# Side-chain changes in a minibinder for Legionella thiopurine S-methyltransferase

Target sequence: MNKGQYFWNELWCEGRISFHKEEVNPDLIAYVSSLNTPAKGRILVPLCGKSVDMLWLVRQGYHVVGIELVEKAILQFVQEHQITVRENTIGQAKQYFTDNLNLWVTDIFALNSALIEPVDAIYDRAALVALPKKLRPAYVDICLKWLKPGGSILLKTLQYNQEKVQGPPYSVSSEEIALSYQQCAKIELLKSQKRIQEPNDHLFNLGISEVNDYVWCIRKG

Starting binder: GPYLLQLGDIKFFLTLPRENGKLKVKIFIEWYLDGEMKFEIMELTEEKFKELRELLEEIFEKLGFSKEDLEEVLEVIREIFEEFMEEIKEIEQ

Predicted complex (target, then binder):
């Protein structure tokens, strides 16, 4: 277990998850249609945690595949939402699933054809920006590998001055997005919004006064 | 490799990725209006230089850059484009 995985696992074990949201993300609601996902299409949610966004996607008629390394997060998710799940184990990967929701306890980098079929779209929130920079290229490659030709990614990133502050969540520049997804047919910036940090915000206490929030749609081609 | 060109707050990224097995020249343009980032991507071909010029004319007028600035940037972009086209020929022999 590398240092970054230990840090995230420790937070989940201690119940100190500060980036978990109890409301569906407004950007997902506003921009899910940009994915042009087929009816009943499959949507991958990497590093899904306890994201209520998955339930919203299921209600929209999609089949949701969530990947999360920390089992406790998945167990809390299903308990808190009173979801009756079936269980399975394939190799070291544990599966909790319903007819339309399939949650894997596994490392995203360990995905293989025994676990997952190619997906129609990816909803990337709090996943790319949760990874140290050196891991992001391999993460992007894995995501693009499992995304069907013509499929799209709805991606949320943020940008702030990292001179004195290290993530997570990490600042990801437009240059990094352009280079990371340059092989894709389309990269579109759907939203750019400056957010002023307030005293209760995590980054404010670390000396960051403003953050730029971005929403991207990336089509593989 | 990729090239970064910058004029004030306008950034140009030129790259030569493989898309569906074919090498393509791509240009990404980042600029700001009223503090909000704008971002455009275009495949760059000889035929598309007119389209690129038209896009940059609009951006430069809004941001107050001169026509001399525009011509200088377009000249550098063309030089980079020609280097990429030569690289494509060498790779695809």

The target was thiopurine S-methyltransferase from Legionella pneumophila. The site lay toward the end of its sequence, taking in a helix (Ser174 to Leu179), a loop (Gln182 to Cys184) and strands bearing Ile187, Leu189, Ser192, Tyr214 and Trp216. The 93-residue binder met it mainly through its second, third and fourth strands, so any three-digit residue number below belongs to the target.

All structures and binding changes came from a structure prediction model's assessment of each variant, and none was measured. Each mutant was made from, and compared with, the best design so far, called the template.

## 1. Met37Ile

Binder Met37, on the fourth strand, lay against target Ser174, Leu189, Tyr214 and Trp216, while its backbone hydrogen-bonded to Ser192. With Met37Ile, binding was expected to fall far below the template's.

The mutant could not be placed reliably on the target, leaving no new contacts to read. Probably the shorter, β-branched isoleucine could not follow methionine's path into this largely hydrophobic patch. Met37 stayed.

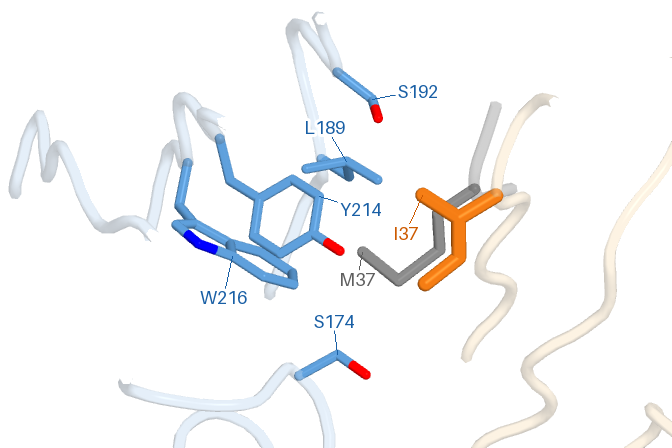
Met37Ile, with the old side chain in gray, the new one in orange, and target Ser174, Leu189, Ser192, Tyr214 and Trp216 in blue. Throughout, dashed lines are the polar contacts of just the one model drawn; only those that persist from model to model count as bonds in the text.

## 2. Glu19Phe

Glu19, in a binder loop, only grazed target Gln183, Cys184 and Ala185. As a variant of the template, Glu19Phe was predicted to be a weaker binder.

The ring settled against target Cys184, Ala185 and Gly221, and contacts appeared elsewhere, but binder Phe39 lost target Ile187. Fitting a bulky group at the rim may have disturbed more central packing. The change was dropped.

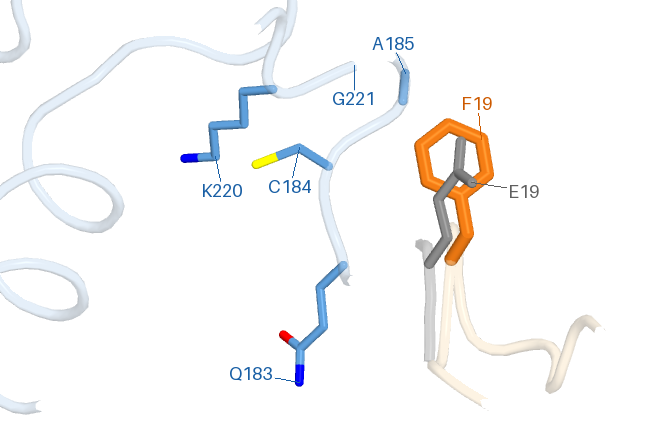
Glu19Phe beside target Gln183, Cys184, Ala185 and Gly221.

## 3. Pro2Asn

Pro2, in the binder's N-terminal loop, rested on Leu179 of the target helix. The Pro2Asn variant was modelled as a weaker binder than the template and was set aside.

Asparagine only brushed target Leu179 and Gln182, and gains by binder Glu36, Phe39 and Ile41 did not compensate. A polar amide was probably a poorer partner for leucine than proline's compact, nonpolar ring.

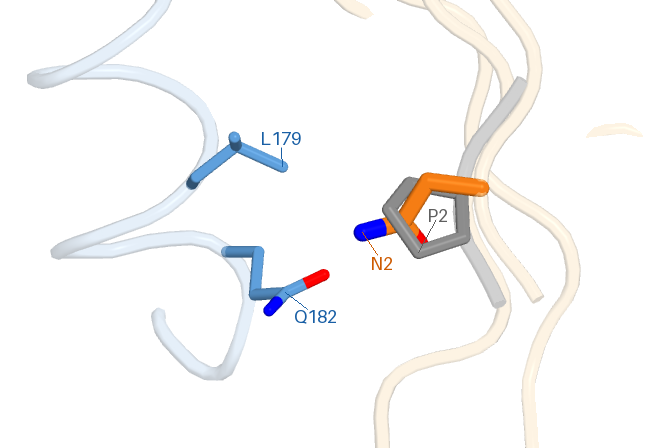
Pro2Asn with target Leu179 and Gln182.

## 4. Ile41Met

Ile41, on the binder's fourth strand, scarcely reached target Ile187. Compared with the template, Ile41Met was predicted to enhance affinity greatly, and it became the new template.

Methionine lay along target Ala185, Lys186 and Ile187, while binder Glu19 gained contact with Gln183. The longer, unbranched side chain apparently spanned a gap that isoleucine had left open.

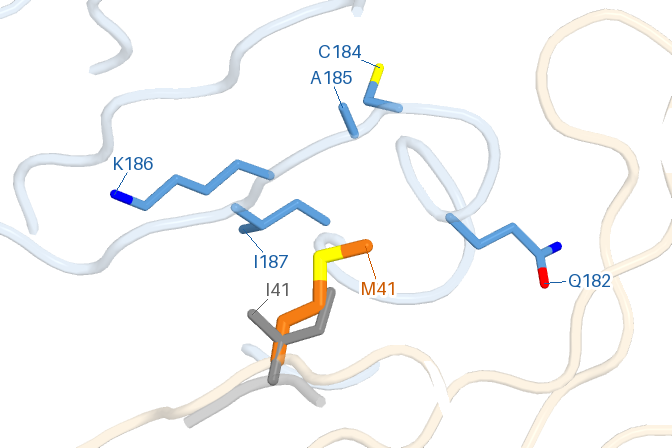
Ile41Met near target Ala185, Lys186 and Ile187.

## 5. Asn20Thr

Binder loop residue Asn20 made only glancing contact with target Gly221. For Asn20Thr, computed affinity was similar to the template's, and Asn20 was retained.

Threonine was just as marginal at Gly221. Elsewhere, binder Lys11 formed a salt bridge with target Glu175, and binder Phe13 moved from Glu175 to Ala178 and Leu179, with no net benefit. Position 20 seemed too peripheral for this swap to matter.

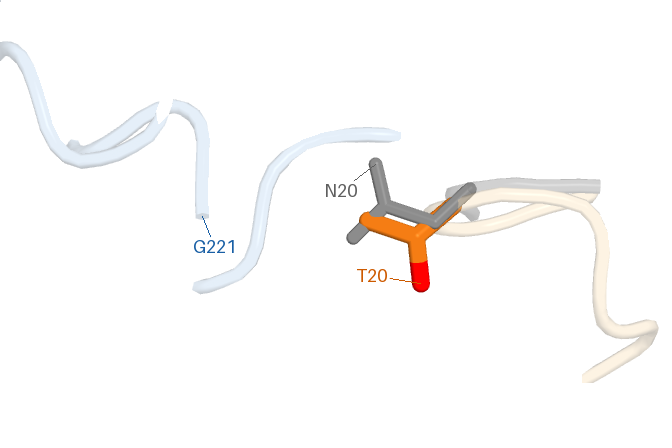
Asn20Thr next to target Gly221.

## 6. Tyr32Trp

Tyr32, on the binder's third strand, had no consistent contact with the target. Once Tyr32Trp was introduced, binding was expected to increase, and the change joined Met41 in the template.

Tryptophan just reached target Asn212 and Tyr214. Its larger ring system may have begun to cover strand surface beside binder Met37, although such light contact explained the gain only in part.

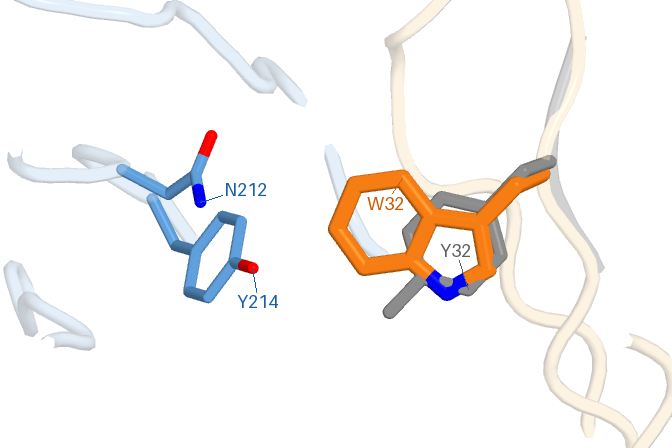
Tyr32Trp with target Asn212 and Tyr214.

## 7. Thr15Ile

Thr15, on the binder's second strand, hydrogen-bonded to target Gln182. As a variant of the template, Thr15Ile was a slightly weaker binder in the prediction and was not kept.

Isoleucine still leaned on Gln182 but had no hydroxyl for the bond. Binder Phe28 also lost Gln182 and Pro2 lost Leu179, while Lys11 gained a salt bridge to target Glu175. The new contacts may have repaid part of the cost of the missing hydrogen bond.

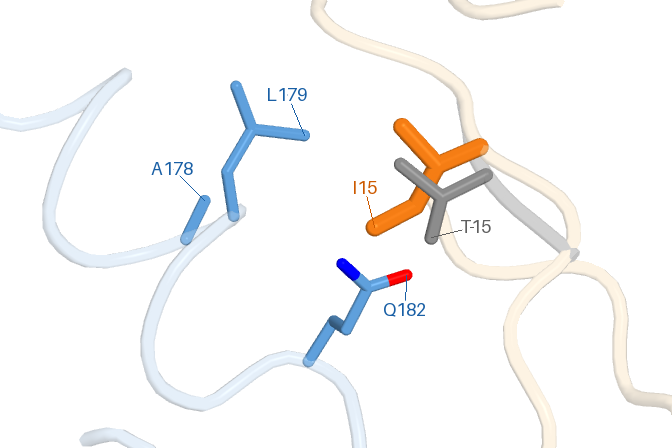
Thr15Ile alongside target Ala178, Leu179 and Gln182.

## 8. Phe13Leu

Phe13, also on the binder's second strand, sat against target Glu175. The Phe13Leu variant was computed to bind slightly more strongly than the template.

Leucine contacted target Leu179 instead, although binder Met41 lost Ala185. Pairing two aliphatic side chains plausibly suited the helix better than holding an aromatic ring against glutamate. The template now carried Leu13, Trp32 and Met41.

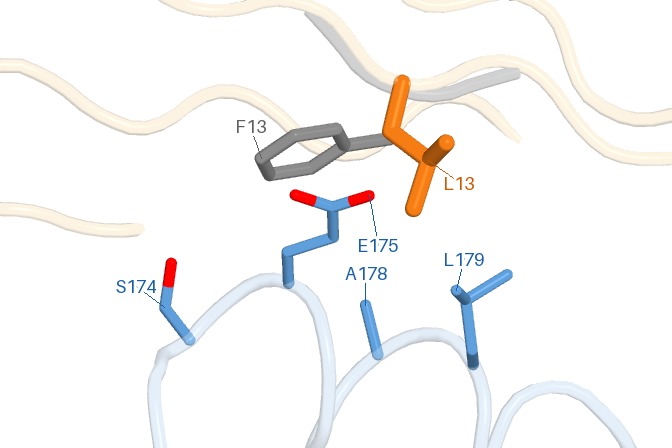
Phe13Leu facing target Ser174, Glu175, Ala178 and Leu179.

## 9. Pro17Ala

Binder Pro17, in the loop after the second strand, contacted target Gln182. Pro17Ala was predicted to preserve the template's affinity, and proline stayed.

Alanine kept the Gln182 contact, while binder Phe28 and Met41 picked up target Ile187 and Ala185, respectively. A small side chain seemed sufficient here, even without proline's rigid ring.

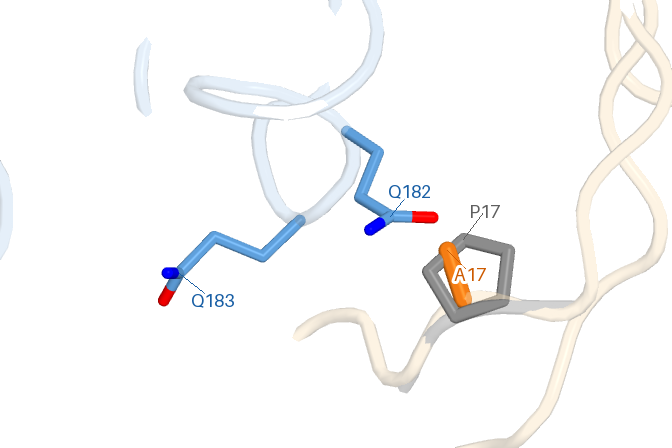
Pro17Ala beside target Gln182 and Gln183.

## 10. Lys38Met

Lys38, on the binder's fourth strand, skimmed target Leu189. Predicted affinity for Lys38Met was about level with the template's, so the change was not adopted.

Methionine engaged Leu189 no more firmly. Binder Glu36 gained contacts along target Ser192 to Lys194, while Pro2 lost Leu179. Because side chains alternate along a strand, position 38 probably pointed away from the surface that binder Met37 and Phe39 covered.

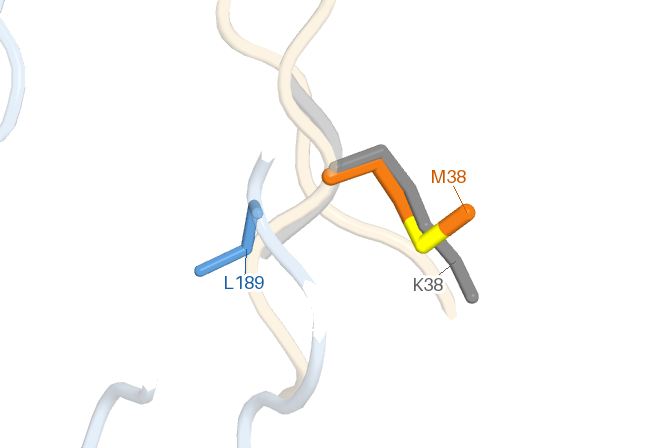
Lys38Met with target Leu189.

## 11. Ile80Met

Ile80, in the binder's second helix, made no lasting contact with the target. With Ile80Met, binding was expected to stay level with the template's.

Methionine found no partner on the target either, and small shifts at binder Phe28 and Pro2 had no net effect. That fitted a position away from the interface, and the template was unchanged.

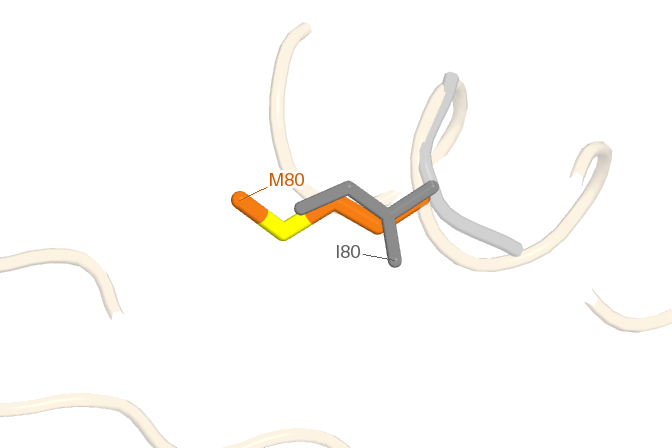
Ile80Met, with no target residue near enough to be drawn.

## 12. Pro2Trp

Binder Pro2 still rested on target Leu179. As a variant of the template, Pro2Trp was predicted to bind more weakly and was discarded.

Tryptophan also contacted Leu179. Binder Trp32 lost target Asn212, though Glu36 and Met41 gained contacts. Taken with Pro2Asn, this suggested that proline's shape or backbone restraint mattered beyond simply offering nonpolar surface.

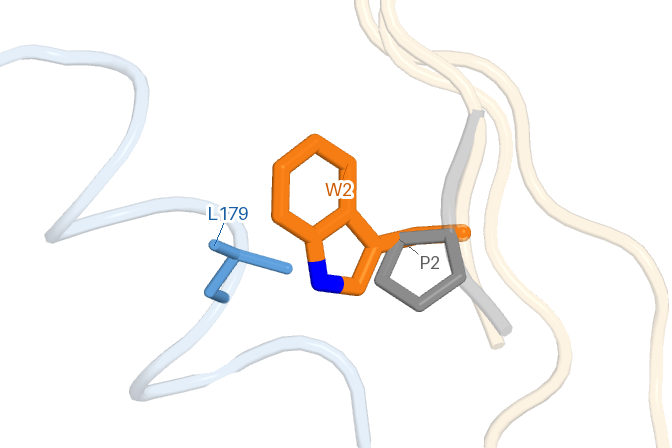
Pro2Trp next to target Leu179.

## 13. Lys26Trp

Lys26, on the binder's third strand, hydrogen-bonded to the target backbone at Gln182 and Cys184. The Lys26Trp variant was a weaker binder than the template in the model, so lysine remained.

Tryptophan kept the bond to Gln182 but not to Cys184. Binder Glu19 and Asn20 formed hydrogen bonds with target Gln183, while Glu19 lost its packing there and at Ala185. Lysine's flexible ammonium tip can bridge backbone carbonyls, which a rigid indole probably could not match.

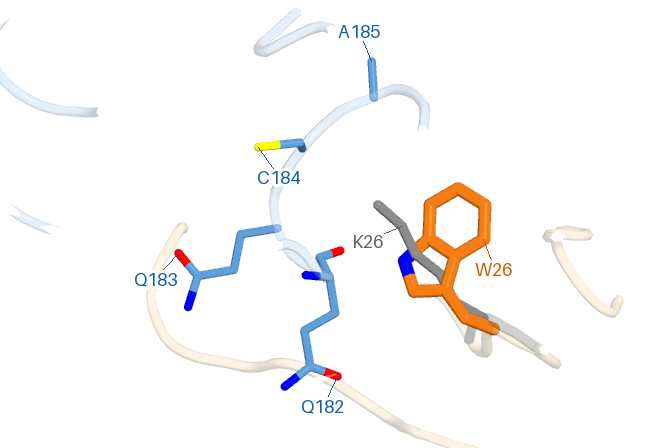
Lys26Trp with target Gln182, Gln183, Cys184 and Ala185.

## 14. Glu19Gln

In this template, binder Glu19 lay against target Gln183 and Ala185. Glu19Gln was predicted to leave affinity about the same and was not carried forward.

Glutamine held both contacts. Binder Met41 regained target Ala185, while Pro2 lost Leu179 and Trp32 lost Asn212. Set beside the earlier phenylalanine, this implied that shape mattered more than charge at position 19.

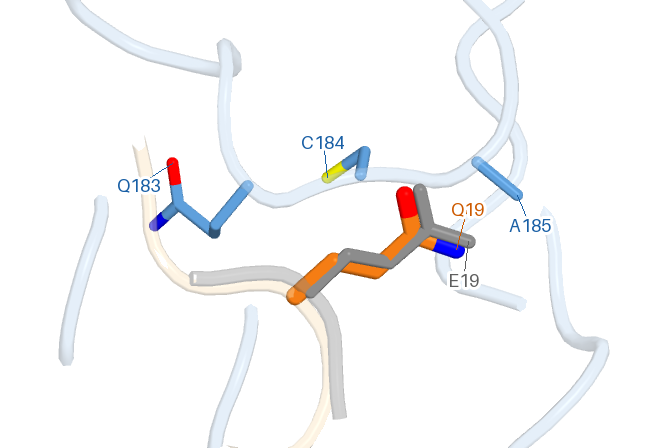
Glu19Gln near target Gln183, Cys184 and Ala185.

## 15. Pro17Leu

Binder Pro17 sat against Gln182 in the target loop. For Pro17Leu, computed affinity was far lower than the template's, and the change was rejected.

Leucine reached both Gln182 and Gln183, and binder Leu4 met target Glu175. However, binder Glu19 lost Gln183 and Ala185, and Pro2 lost Leu179. Since alanine had been tolerated, the likely cause was extra bulk displacing the binder loop.

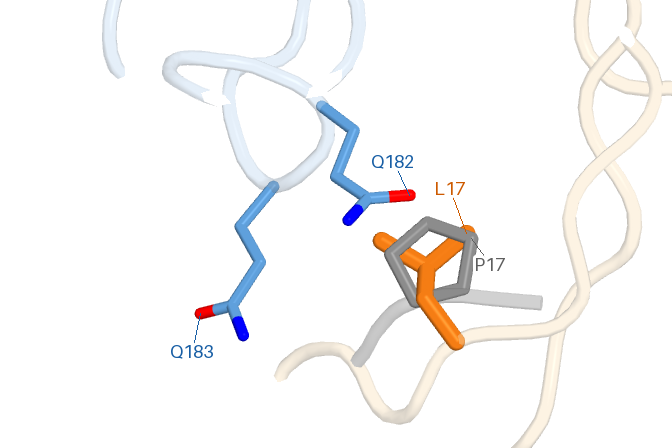
Pro17Leu alongside target Gln182 and Gln183.

## 16. Pro2Phe

This change put a phenyl ring at binder position 2, where proline touched target Leu179. With Pro2Phe, binding was expected to decrease relative to the template, which was retained.

Phenylalanine kept the Leu179 contact and binder Leu4 gained target Glu175, so the contacts did not explain the drop. Loss of proline's backbone restraint was a plausible cause shared with the asparagine and tryptophan mutants.

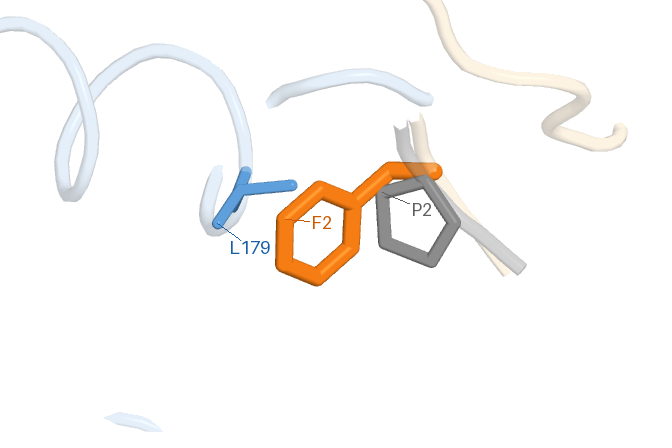
Pro2Phe with target Leu179.

## The best design and what the target wants

The best design combined Phe13Leu, Tyr32Trp and Ile41Met. It had a confidently modelled interface and was predicted to bind far better than the starting binder.

Final sequence: GPYLLQLGDIKFLLTLPRENGKLKVKIFIEWWLDGEMKFEMMELTEEKFKELRELLEEIFEKLGFSKEDLEEVLEVIREIFEEFMEEIKEIEQ

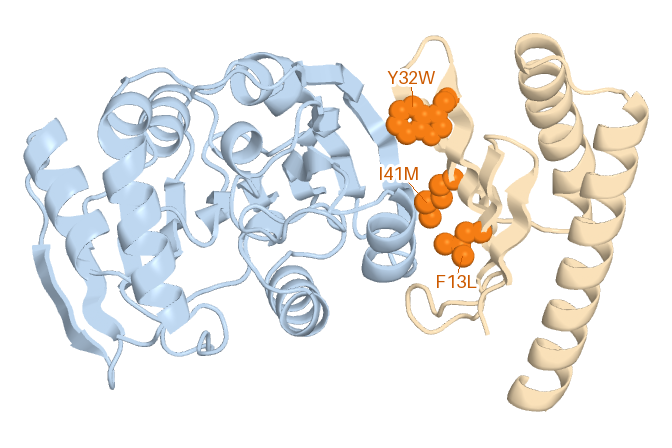
The final complex, with the target in pale blue, the binder in pale orange, and binder Leu13, Trp32 and Met41 as orange spheres.

On the target's strands, the predictions favored hydrophobic side chains with reach. Binder Met37 and Phe39 covered the patch around target Leu189 and Trp216, and Met41 extended the contact over Lys186 and Ile187. Methionine ranked far above isoleucine at both 37 and 41. At the edge near target Asn212, tryptophan was preferred to tyrosine at position 32.

Along the target helix, they favored compact nonpolar partners for Leu179, namely proline at binder position 2 and, by a slight margin, leucine at 13. Binder Phe28 covered target Ala178 and Gln182, and Glu30 hydrogen-bonded to Ser174, though neither binder position was varied.

At the target's Gln182 loop, they favored hydrogen bonds from binder Lys26 and, more mildly, Thr15, together with a small residue at 17 and glutamate or glutamine at 19. The changes to avoid were isoleucine at 37, added bulk at 17, large aromatics at 19 or 26, and replacement of Pro2. The swaps tried at binder positions 20, 38 and 80 made little predicted difference.